Mutating a minibinder against a HicA-like toxin

The target is a HicA-like toxin, possibly a single domain of it: MAAGRTREVMKLIKQLGSPRHGCTIDRTKSGHWKVTRPGHQPVIISSSPSDAHAVRNARADVRRYLGITL

The starting binder is: SPLEELADRLIEELMSSVVALIKEAKENNIPVKETKRKVEELVRRVRAEVEAIGDEEALELVEDILEFGLNKLEELERKRRAEAAQ

A model of the two together, with the target as the first chain:
Amino acid sequence: MAAGRTREVMKLIKQLGSPRHGCTIDRTKSGHWKVTRPGHQPVIISSSPSDAHAVRNARADVRRYLGITL
Amino acid sequence: SPLEELADRLIEELMSSVVALIKEAKENNIPVKETKRKVEELVRRVRAEVEAIGDEEALELVEDILEFGLNKLEELERKRRAEAAQ
């Protein structure tokens, strides 16, 4: 059961939604999260990550592509 | 745990619904006041369900999602007022 990983993604998404970051949060048709920040490459984050690698990779993508360290 | 899974599902569905309501408001030019009422009603229902579960961390996330929704709606209202003034 990966319940803790789902919650970790939600924590990440709500942090990215903070006004300080200037991000827009959307859902893709496939049910993932799409995070956009003006002037930056978008990041796609799985809504149901299968393991800890997926969550760590999402955090790294956010840092690399959005310039946000969480 | 089945209760932890339920709380996680409620939180994800809440965030997804709030995001969808804001997108709908932007795309269909729905008044902020109307969208705010829908967000608050949805949050109220989910809050009650999460409170019944007793998941304190999930309750904190419910409140964070409400704050997220209200902040985005305030931003939309300010943008619309600025556009109307031009």
């Amino acid at each position: 059961m990966a319940a803790g990983r789902t919650r970790e993604v939600m924590k990440l998404i709500k942090q990215l939604g903070s006004p300080r970051h200037g991000c827009t949060i959307d859902r893709t048709k496939s049910g993932h999260w799409k995070v956009t920040r003006p002037g930056h490459q978008p990041v796609i984050i799985s809504s149901s990550p299968s393991d800890a690698h997926a969550v760590r990779n999402a955090r790294a993508d956010v840092r690399r592509y959005l310039g946000i360290t969480l | 745990s089945p209760l932890e899974e339920l709380a996680d599902r409620l939180i994800e569905e809440l965030m997804s619904s709030v995001v969808a309501l804001i997108k709908e408001a932007k795309e269909n030019n729905i008044p902020v006041k109307e969208t705010k009422r829908k967000v608050e009603e949805l949050v109220r229902r989910v809050r009650a369900e999460v409170e019944a579960i007793g998941d304190e961390e999930a309750l904190e996330l419910v409140e964070d999602i409400l704050e997220f929704g209200l902040n985005k709606l305030e931003e939309l209202e300010r943008k619309r007022r600025a556009e109307a003034a031009q």

All structures and binding effects here are computed predictions, not experimental findings.

Binder E5 grazes target M1, while D8, also in the first helix, rests against target T6 and R7 and forms a salt bridge with R7. What is the predicted binding outcome of E5→F + D8→Q? Greatly impaired binding, with no reliable pose. Losing the charge that pairs with R7 is a plausible cause, though F5 may share the blame. The starting design remains the template, the best design so far, on which each variant is built.

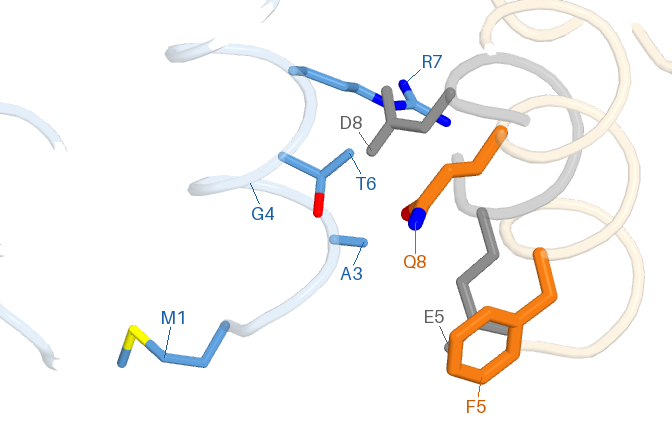
E5→F + D8→Q near target M1, T6 and R7, with old side chains gray, new ones orange and target residues blue. Dashes in these pictures mark polar contacts in a single prediction; the text counts only contacts that most of the models share.

Binder E12 forms a salt bridge with target R27 and a hydrogen bond to S47. After E12→S, how well is the binder expected to bind? Probably less well than before. Serine only brushes target T6, M10 and R27, and seems too short to replace what glutamate supplied.

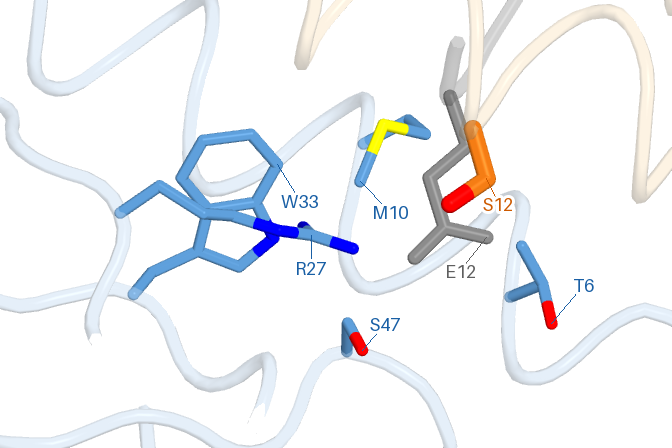
E12→S among target T6, M10, R27 and S47.

In the binder's third helix, N71 lies against target P19, and E75 has no lasting contact. If the N71→A + E75→D variant were made, would it lose grip on the target? No, its predicted grip would tighten. Both new residues touch P19, and target K14 gains a salt bridge from binder E67 and packing from M15 and F68. Shorter side chains may let this helix settle more closely. Both mutations enter the template.

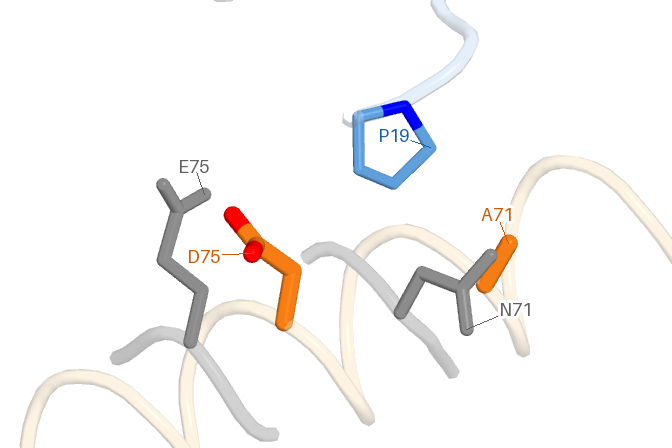
N71→A + E75→D beside target P19.

Binder A7 scarcely reaches target R7, and binder E67 pairs with target K14. Is A7→R + E67→Y likely to gain or lose affinity? It is predicted to lose a great deal. The binder adopts a different pose, its new arginine bonding to target S50 and D51 and its tyrosine lying on target K29. Placing a positive charge near target R7 and removing a partner of K14 could each disfavor the original arrangement.

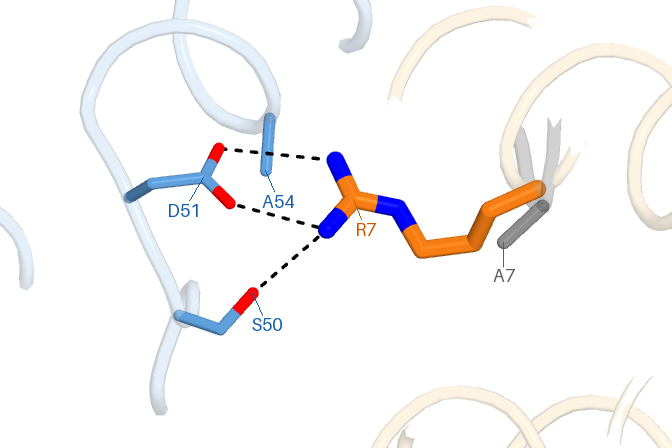
A7→R with target S50, D51 and A54, the old binder overlaid on the new pose.

Binder I11 sits on target M10, and L61 on target R7 and K11. How would you characterise the modelled outcome of I11→P + L61→I? Binding is severely impaired, and no convincing pose emerges. Proline, which lacks a backbone NH, probably disrupts the first helix, but the effect of I61 cannot be separated out.

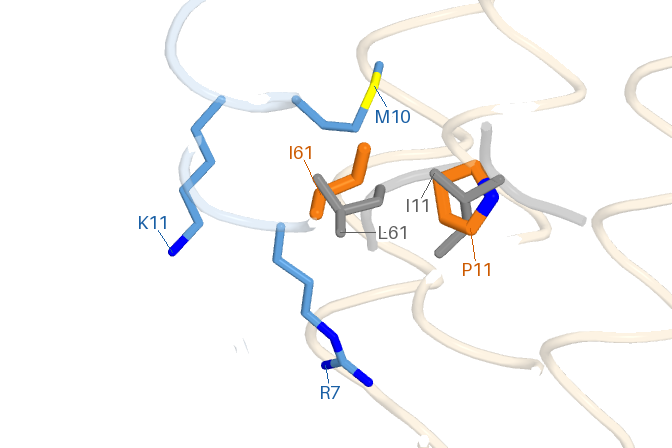
I11→P + L61→I near target R7, M10 and K11.

Binder S16 lightly touches target R27 and W33, and D64 lies against target K14. After S16→G + D64→V, how well should the binder bind? It is predicted to bind far less well. G16 makes no sustained contact, and binder E12 loses its bonds to target R27 and S47. V64 still touches K14 but offers it no negative charge, which may explain part of the loss.

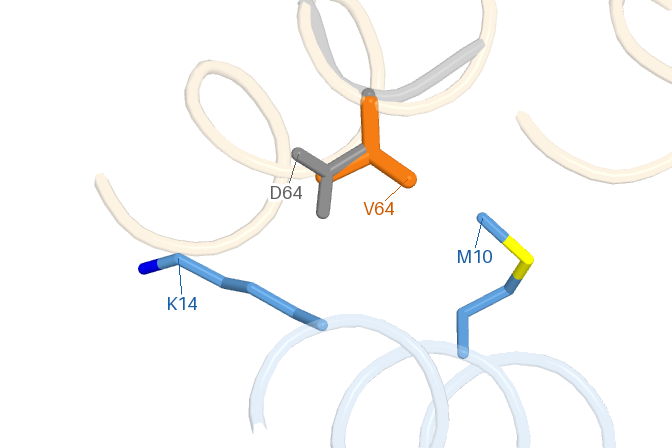
D64→V by target M10 and K14, the old binder overlaid on the new pose.

Binder D64 touches target K14, and D75 touches target P19. Would D64→V + D75→I loosen the modelled grip? Yes, sharply. The pose shifts: V64 meets target M10 and K14, I75 has no stable contact, and binder I11 leaves M10. Both V64 variants fare badly, which casts suspicion on valine, although neither tests it alone.

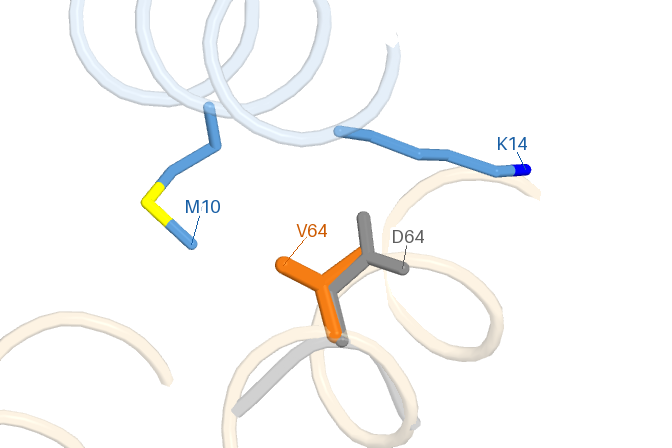
D64→V by target M10 and K14, the old binder superimposed on the new pose.

Binder A71 rests on target P19. Is the reversion A71→N expected to gain or lose affinity? To lose it, by a wide predicted margin. Asparagine still touches P19, but binder M15, E67 and F68 lose their contacts with target K14, and a new D64 salt bridge to it does not compensate. This isolates the value of alanine when D75 is present, probably because its small size lets the neighboring residues seat well.

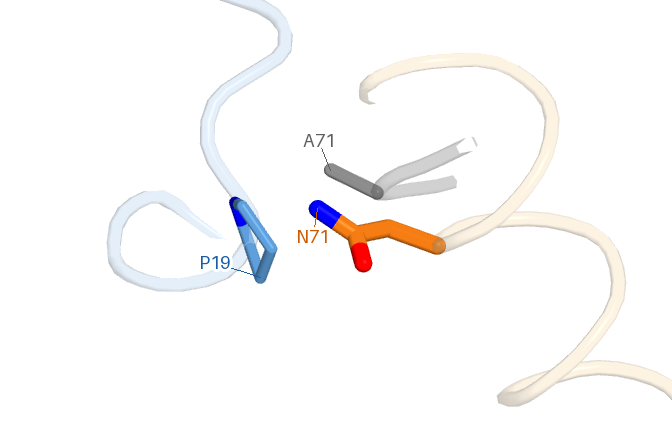
A71→N beside target P19.

Binder K26 just reaches target T24, and A58 just reaches target R7. What binding outcome is predicted for K26→Y + A58→E? Heavily impaired binding, with no dependable pose. Glutamate near arginine looks attractive, but it may crowd a tight spot or repel the binder's own nearby acids. The contacts cannot say which mutation is responsible.

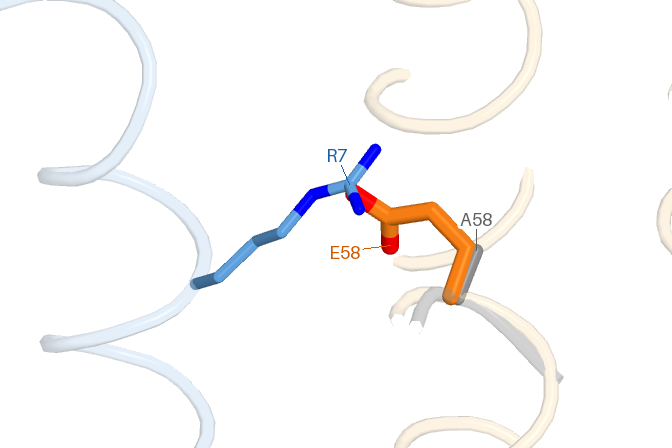
A58→E near target R7, the variant overlaid on the earlier design's pose.

Binder E12 bonds to target R27 and S47, while S16 skims target R27 and W33. After E12→I + S16→G, how well does the binder bind in the model? Probably better than before. I12 nestles against target T6 and S47, G16 stays marginal, and binder E13 takes over the salt bridge to R27. Isoleucine may supply packing that serine at position 12 could not, though neither mutation is tested alone. The template takes both.

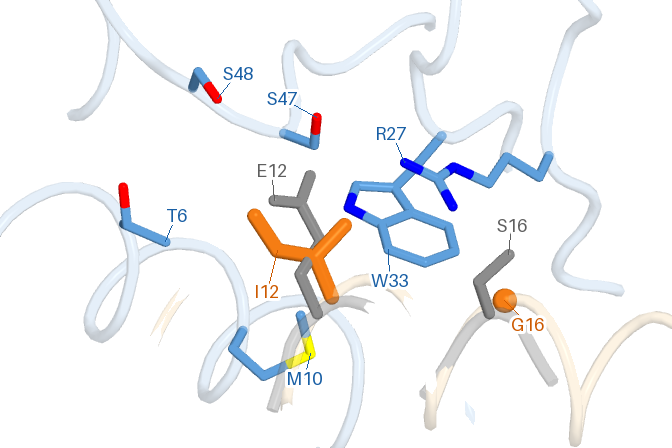
E12→I + S16→G near target T6, R27, W33 and S47.

Binder L61 lies along target R7 and K11. If L61→D were made, would the binder lose grip? Yes, its computed grip would loosen. Aspartate gains a salt bridge with target K14, but gives up leucine's packing, and binder E57 loses its bridge to K11. The long aliphatic stems of these basic target residues appear to prefer a hydrophobic neighbor here.

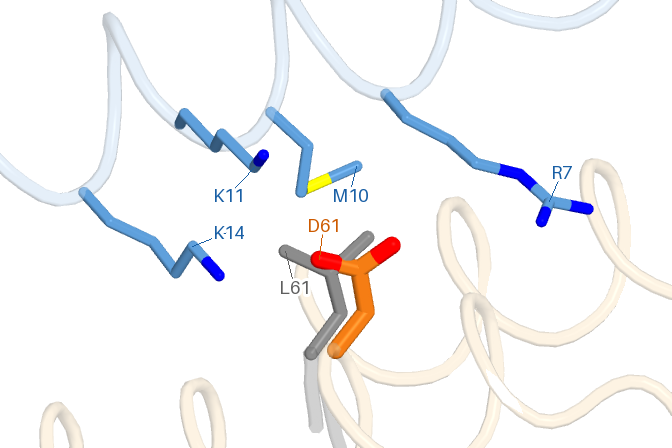
L61→D among target R7, M10, K11 and K14.

Binder E57 forms salt bridges with target R7 and K11. Is E57→L likely to gain or lose affinity? A loss is predicted. Leucine hardly reaches R7 and can form neither bridge. Position 57 seems to serve the charged tips of the side chains whose stems L61 covers.

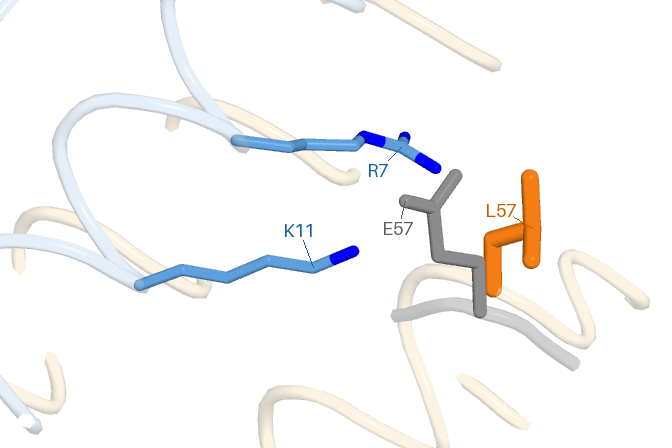
E57→L beside target R7 and K11.

Binder V19 sits on target I25 and D26, and D75 on target P19. What is the computed outcome of V19→W + D75→L? Strongly impaired binding. W19 contacts target G17 and I25, L75 only grazes P19, and binder I12 comes away from target T6 and S47. The large indole may wedge the surfaces apart, although the change at 75 could also contribute.

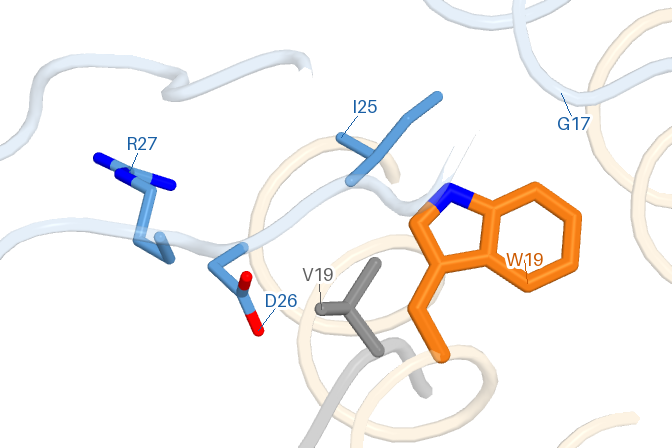
V19→W near target G17, I25, D26 and R27.

Binder E13 pairs with target R27, and M15 lies on target M10 and W33. After E13→D + M15→Y, how well is the binder predicted to bind? Much less well. The shorter D13 loses the salt bridge. Y15 adds target I13 to its contacts, but binder F68, A71 and R72's predecessor K72 each lose a packing contact. Too little reach at 13, too much bulk at 15, or both could be responsible.

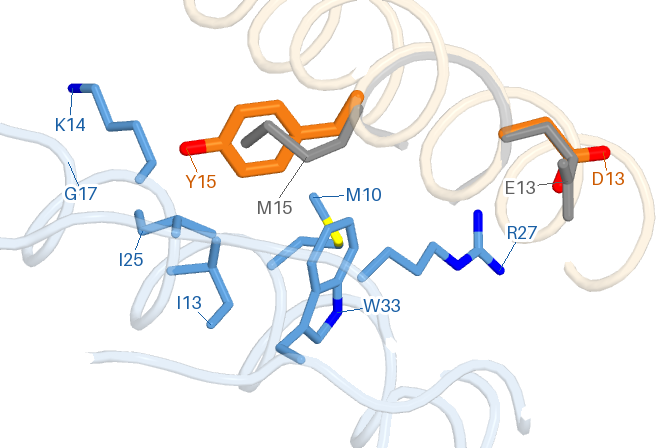
E13→D + M15→Y near target M10, I13, R27 and W33.

Binder D64 rests against target K14. Would D64→Y cost the binder grip? Yes, the modelled grip would loosen greatly. Tyrosine touches K14 and hydrogen-bonds to its backbone, yet binder F68 loses K14, and L61 moves off target R7 and K11. The ring probably displaces useful neighbors and, like valine, removes a charge suited to lysine.

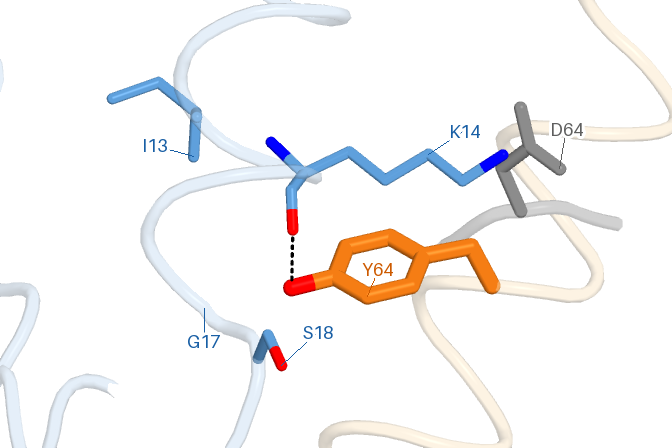
D64→Y near target I13, K14, G17 and S18.

Binder E4 touches target A3. Is E4→D expected to gain or lose affinity? Neither; predicted affinity roughly holds. Aspartate keeps the charge and the contact, and binder D8 now also touches A3. Side-chain length seems to matter little at this edge, and the template keeps E4.

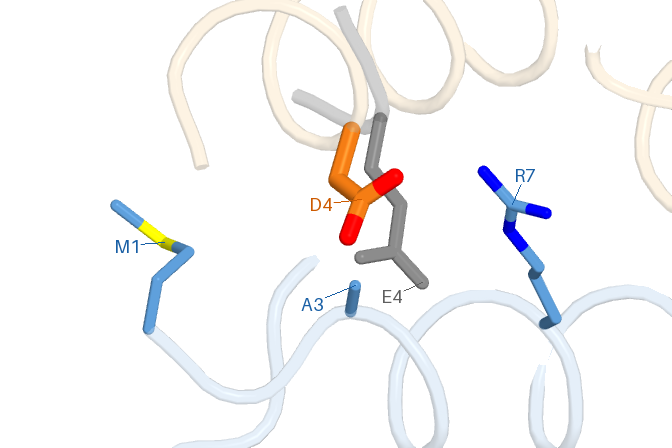
E4→D near target M1, A3 and R7.

Binder K72 lies against target G17 and hydrogen-bonds to the backbone of target G17 and C23. What outcome is predicted for K72→R? Improved binding, so R72 is kept. Arginine has the same partners, leaving the gain unexplained by contacts alone. Its guanidinium group may offer better hydrogen-bond geometry to the backbone carbonyls.

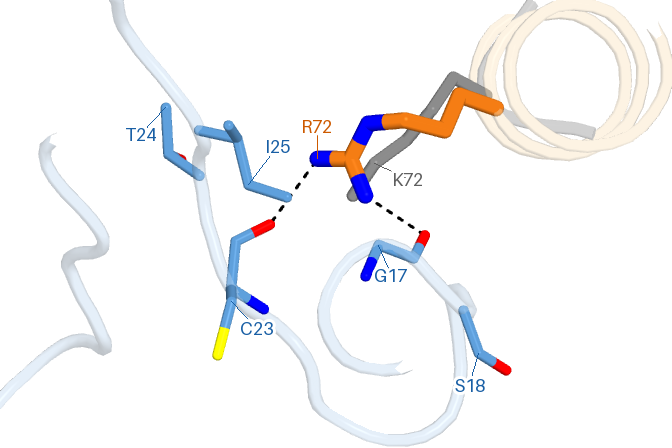
K72→R beside target G17 and C23.

The best design carries E12→I + S16→G + N71→A + K72→R + E75→D, has a confidently modelled interface, and is predicted to bind far better than the start: SPLEELADRLIIELMGSVVALIKEAKENNIPVKETKRKVEELVRRVRAEVEAIGDEEALELVEDILEFGLARLEDLERKRRAEAAQ

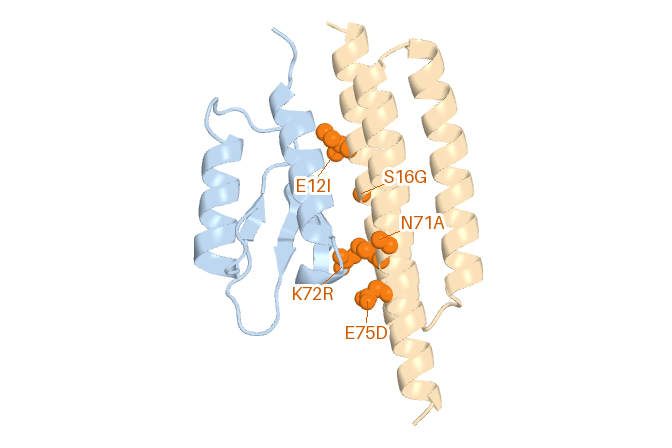
The final complex, with the target pale blue, the binder pale orange and side chains that differ from the start as orange spheres.

The predictions favor a binder with a hydrophobic center edged by acids. Binder I11, I12, M15, L61 and I65 surround target M10, while V19 and F68 cover target I25. Binder D8, D55 and E57 pair with target R7, E57 also with K11, E67 with K14, and E13 with R27; D64 is best left an aspartate beside K14. At the far end, the models prefer a small alanine at 71 next to target P19, with D75 alongside, and arginine at 72 for the target backbone at G17 and C23.

They disfavor serine at 12, leucine at 57, aspartate at 61, tyrosine at 64 and asparagine at 71. Proline in the first helix, large aromatics at 15 or 19, and hydrophobic residues at 75 are also suspect, though tested only alongside other mutations. A new salt bridge or hydrogen bond is not predicted to help when it costs the packing around it.